# Fitting a minibinder to RNA polymerase subunit sigma-24

Let's begin with the surface our binder covers: a mostly helical patch where nonpolar side chains lie among charged ones. It belongs to RNA polymerase subunit sigma-24 from Planctomycetia.

Here is the target: MAESQTSDRQGWVRELVRQHQSPLIRYARSIVKDEHAARDIVQETFLSLCKQAPGDLVGHEVAWLFRVCHNNALNRLRKERRMSHNSEQMGEIEVPDQASDAVETAQDNQAVMRLIDGLPENQQKVIRLRFHSGLAYREISEATGLTVTNVGYLLHTALGKLRSQMQQLDA

And here is the starting minibinder: MEAEEMLRRAEEKLEITDDEEIRSILRWAIWIGREAVNNPLSRRQRSIYTAALRMLYRVAFGQ

The binder's second and third helices lie across target residues F131, M166 and their neighbours. The binder has 63 residues, so any higher number belongs to the target. Every structure and every shift in binding here is computed, not measured. Each step modifies the best design so far, which we call the baseline.

## 1. E21Y and I32L

When E21Y and I32L enter the baseline, predicted binding declines sharply. Binder E21 normally forms a salt bridge with target R130, while I32 rests on M166. The variant cannot be placed reliably. Losing the charge may matter, but we cannot separate the changes.

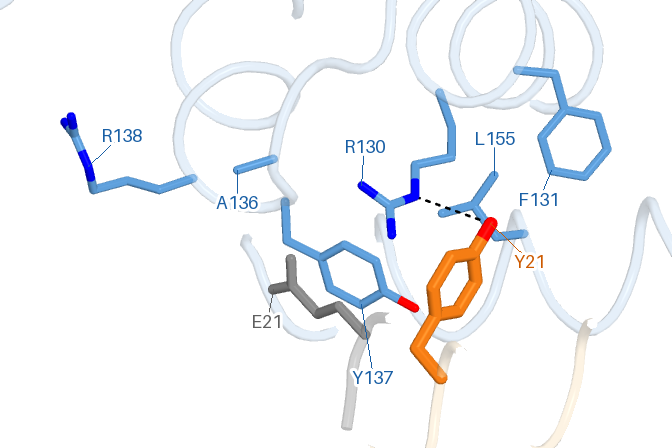
E21Y near target R130 and Y137, with the old side chain gray, the new one orange and target residues blue. Each close-up shows one of several predicted models, with close polar atoms joined by dashes; the description keeps to bonds found in a majority of the models.

## 2. I32V and R44L

After I32V and R44L, modelled binding barely moves, so the baseline stays. The smaller valine still reaches target M166, and position 44 only grazes the target with either side chain, which may explain the tolerance.

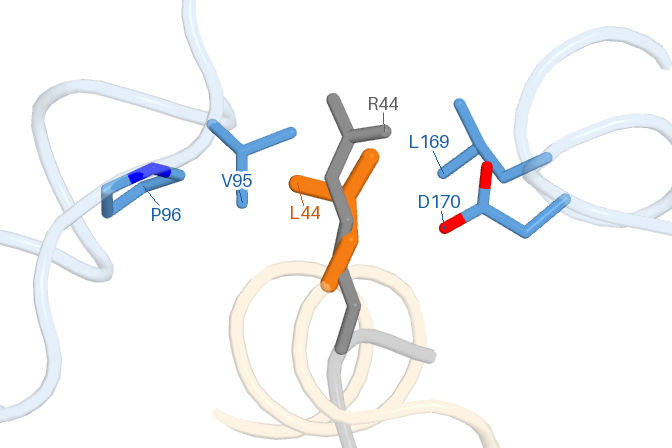
R44L near target V95 and L169.

## 3. W28M and Y49D

Together, W28M and Y49D reduce predicted affinity. In the baseline, W28 lies across target L159, G160 and R163, and Y49 leans on M166. Removing both aromatic side chains plausibly costs nonpolar contact, though we have no dependable structure to check.

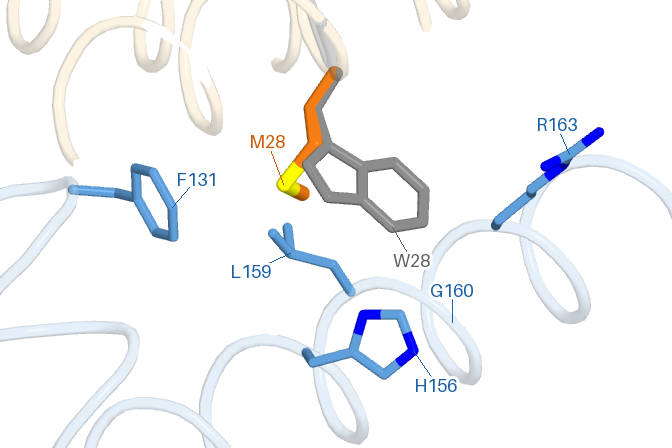
W28M, overlaid on the earlier pose, near target L159, G160 and R163.

## 4. N39R and S47R

N39R and S47R bring a large predicted gain, and both join the baseline. On the third helix, S47's hydrogen bond to target D108 becomes a salt bridge, and the arginine also reaches E104. A long, positive side chain suits this acidic patch. In the loop, R39 newly brushes Q167, while Y49 gains a hydrogen bond to that residue's backbone. Neither change is tested alone.

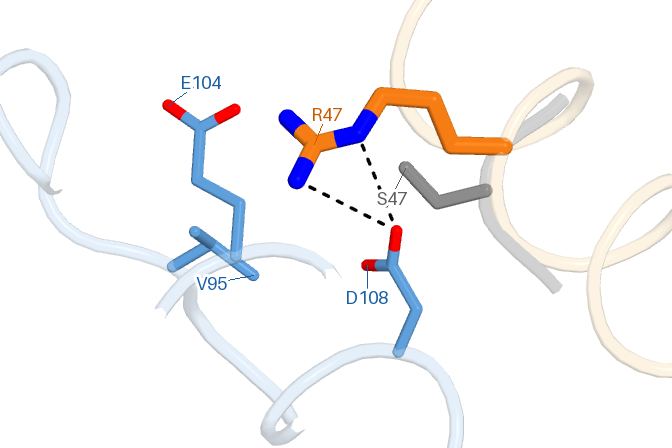
S47R near target E104 and D108.

## 5. S24E and V59L

With S24E and V59L, computed binding deteriorates, and we keep neither. Position 24, previously without a stable partner, only skims target Y137, H156 and L159. Position 59 keeps F131 but loses R130. Either that loss or the unpaired charge could be responsible.

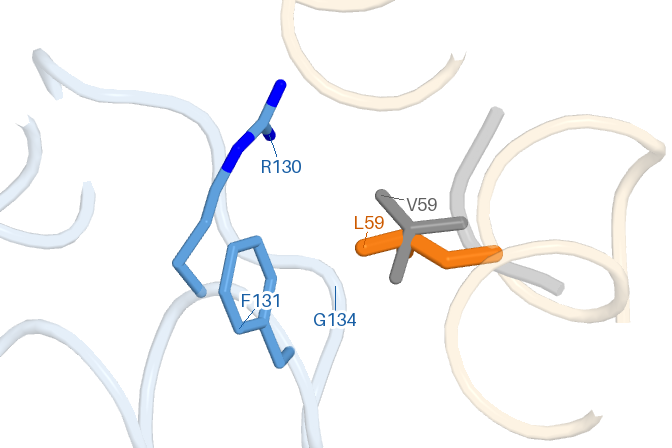
V59L near target R130 and F131.

## 6. I25M and I48F

The I25M and I48F variant is expected to bind far less tightly. F48 adds target V112, L115 and M166 to its contacts, but position 25 shifts from F131 to R130, and E21 loses its salt bridge. The extra packing apparently fails to offset the disturbance.

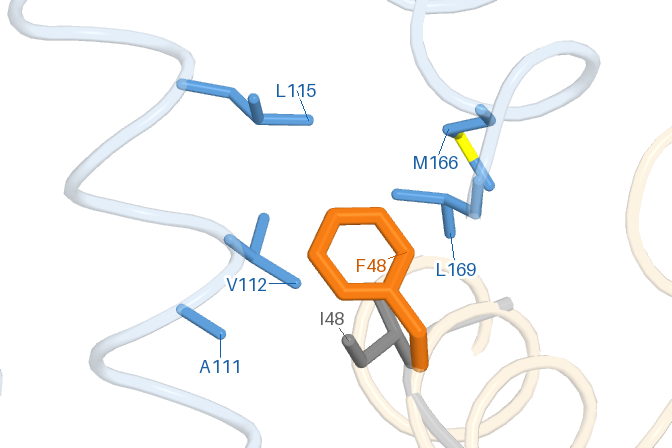
I48F near target V112, L115 and M166.

## 7. E21S and I25F

When we introduce E21S and I25F, predicted binding falls steeply. These second-helix positions still touch target Y137 and F131, respectively, but serine cannot form a salt bridge with R130. That missing charge pair is again a suspect.

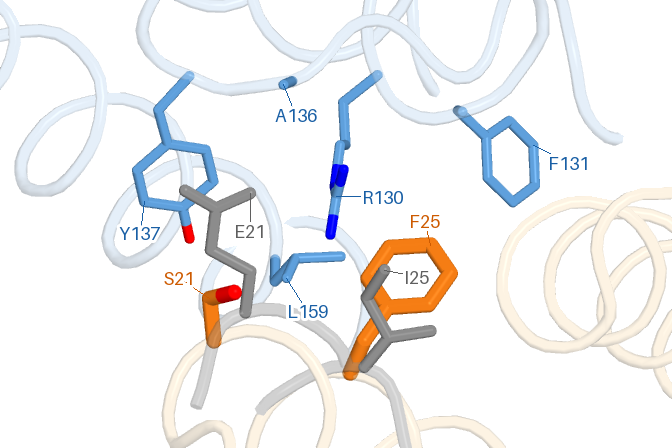
E21S and I25F near target R130, F131 and Y137.

## 8. S24I and Y49S

Per the model, S24I and Y49S move binding upward, and both are carried forward. The local contacts don't explain it: I24 only grazes target Y137, and S49 gives up tyrosine's hydrogen bonds to the backbone of M166 and Q167. The benefit may arise elsewhere, as binder E35 now engages R163 and Q167, and S42 hydrogen-bonds to D170.

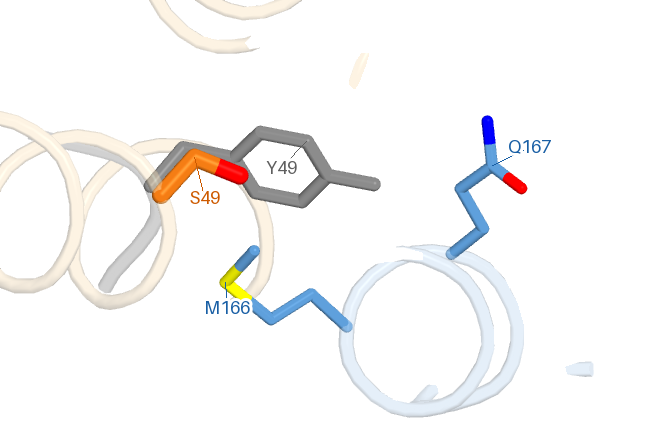
Y49S near target M166 and Q167.

## 9. E21K and A51G

E21K and A51G severely compromise predicted affinity. The binder sits differently: position 21 leaves target R130 and Y137 for M113, and position 51 leaves D108 to brush R163. Lysine may be repelled by R130, and glycine may loosen the third helix.

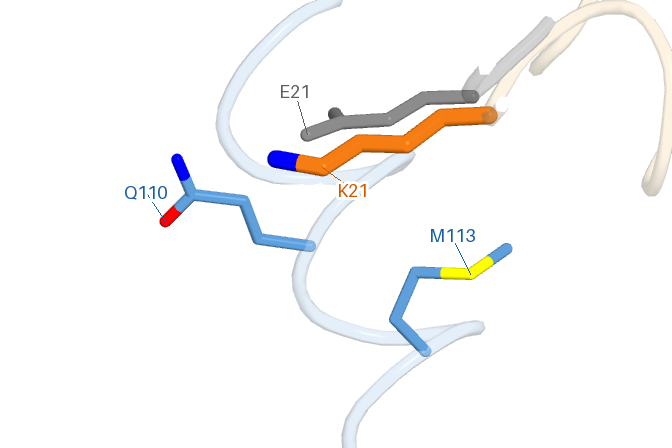
E21K near target Q110 and M113, with the old binder overlaid on the new pose.

## 10. R47T and V59Y

For R47T and V59Y, the computed result is a large loss, and no trustworthy arrangement emerges. Threonine cannot reproduce R47's salt bridge to target D108, and tyrosine may be too bulky where V59 meets R130 and F131.

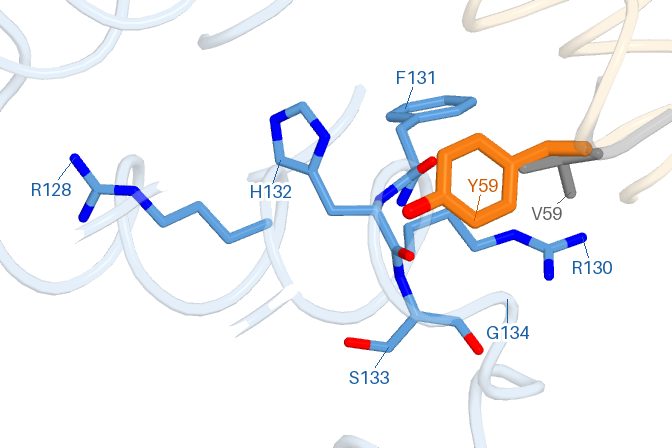
V59Y, overlaid on the earlier pose, near target R130 and F131.

## 11. S42K

With S42K alone, modelled binding deteriorates badly. This loop serine hydrogen-bonds to target D170. You might expect lysine to suit an aspartate, yet the model finds no convincing placement for the binder. Perhaps the loop needs a small residue here.

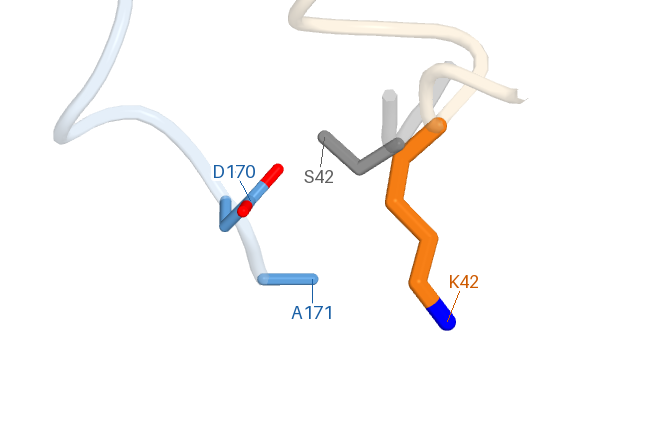
S42K near target D170 and A171.

## 12. I24Y

The I24Y variant is predicted to bind more tightly and becomes the baseline. Where isoleucine only skims target Y137, tyrosine lies against H156 and hydrogen-bonds to it. Its longer reach and polar tip probably let the second helix use this site. Binder R54 also gains a hydrogen bond to N109.

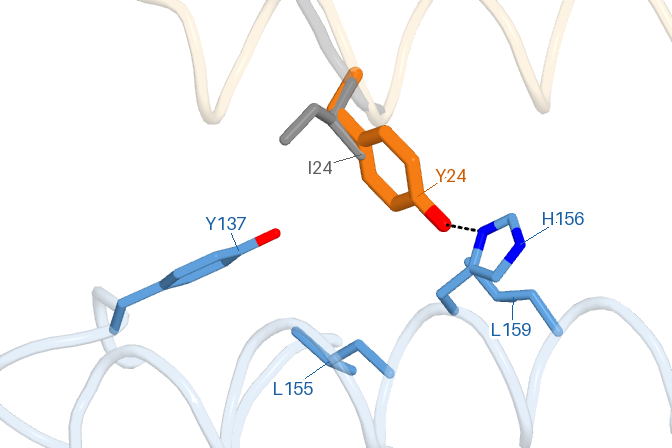
I24Y near target Y137 and H156.

## 13. E21F and Y24L

When E21F and Y24L go in, predicted binding drops far below the baseline. The structure is uncertain, but these nonpolar side chains can supply neither the salt bridge to target R130 nor the hydrogen bond to H156.

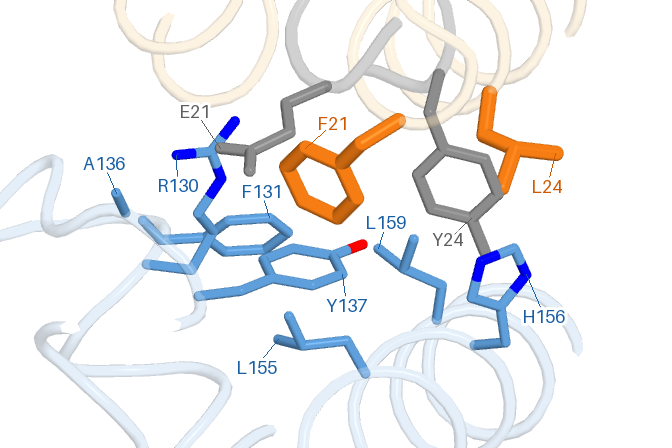
E21F and Y24L near target R130, Y137 and H156.

## 14. Q45Y

After Q45Y, modelled binding moves downward. Early in the third helix, glutamine touches target L169 and A171 and hydrogen-bonds to L169's backbone. Tyrosine instead rests on M166 and D170, and binder R44 loses a salt bridge it has formed with D170. Packing seems a poor exchange for those polar links.

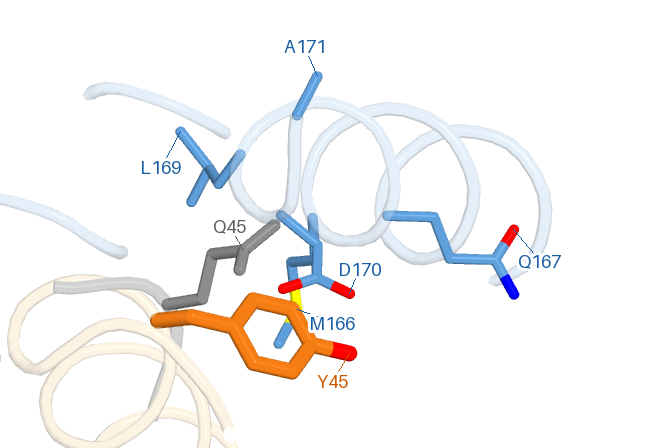
Q45Y near target M166, L169 and D170.

## 15. I25E

Introduced alone, I25E lowers predicted affinity. The glutamate keeps the contact with target F131, hydrogen-bonds to Y137 and forms a salt bridge with R130. But E21 loses its own bridge, suggesting that the two acids compete for one arginine.

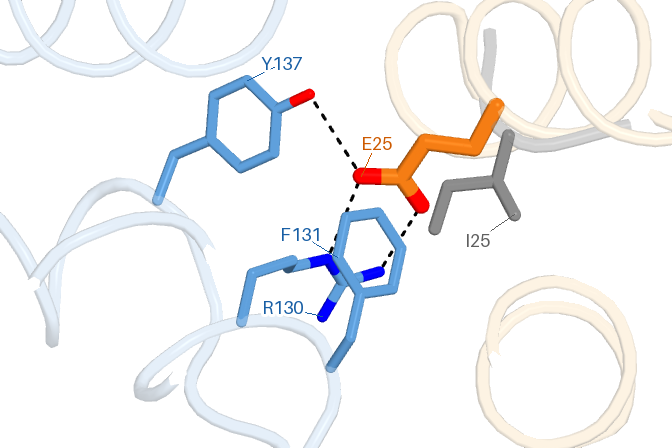
I25E near target R130, F131 and Y137.

## 16. W31E and Q45T

W31E and Q45T make essentially no difference to computed binding, and neither is kept. Position 31 trades packing against target R163 for a salt bridge with it. Position 45 moves its hydrogen bond from L169 to D170, while R44 loses its bridge. These exchanges may roughly cancel.

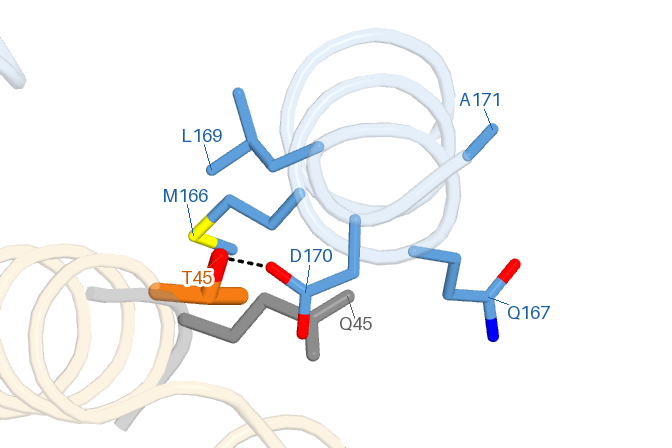
Q45T near target L169 and D170.

## 17. I22A

With I22A, predicted binding weakens. Isoleucine only brushes target R130, and alanine makes no lasting contact. Yet E21's salt bridge disappears, and binder R58 approaches the like-charged target R26. I22 may help position the residues that do the binding.

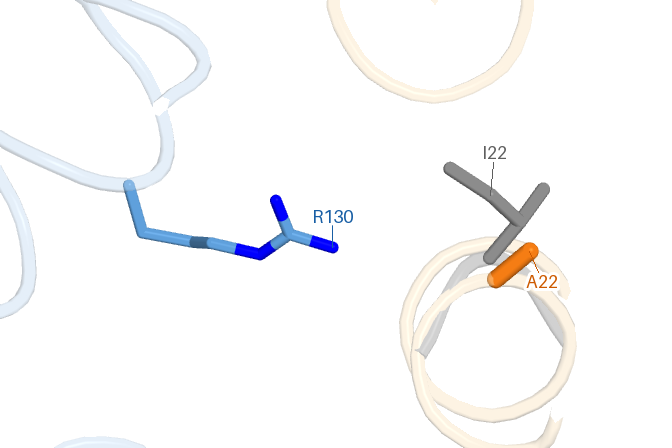
I22A near target R130.

## 18. R47Y and S49E

The R47Y and S49E variant is expected to bind much less tightly. Y47 touches target E104 and D108 but lacks arginine's salt bridge, and E49 presses a charge against nonpolar M166, which serine only grazes. Binder R44 and R54 also lose their polar links. Any of these could contribute.

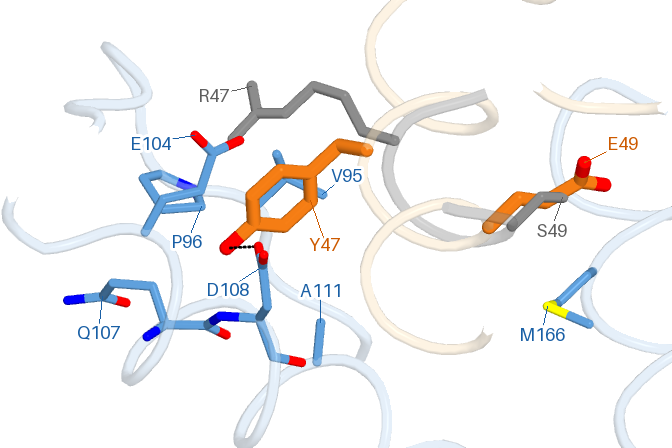
R47Y and S49E near target E104, D108 and M166.

## What this target wants

The best design is the one from step 12. It carries S24Y, N39R, S47R and Y49S, and its predicted binding is far better than the start's, with a confidently modelled interface.

Here is its sequence: MEAEEMLRRAEEKLEITDDEEIRYILRWAIWIGREAVNRPLSRRQRRISTAALRMLYRVAFGQ

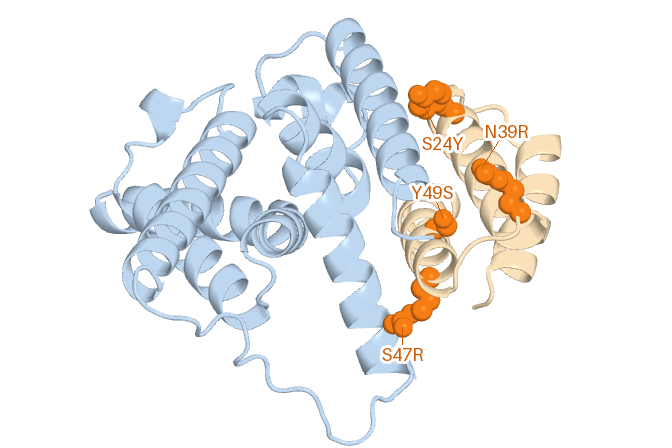
The whole final complex, with the target pale blue, the binder pale orange and side chains that differ from the start as orange spheres.

The predictions favor two charge pairs: binder glutamate 21 against target R130, and arginine 47 against D108. Every variant that gives up either fares worse, although both residues are only ever replaced alongside another change. They also favor tyrosine at 24 for H156, a small serine at 42, and a hydrogen-bonding side chain at 45 near L169 and D170.

Nonpolar side chains carry much of the remaining interface. Binder I25, M55, L56 and V59 gather around target F131, W28 covers L159 and G160, and I32, I48 and A52 meet M166. In paired changes, valine at 32 and glutamate at 31 are tolerated.

The predictions argue against a competing acid at 25, lysine at 42, tyrosine at 45, and trimming I22 to alanine. Above all, they favor adding a contact only when the two main charge pairs survive it.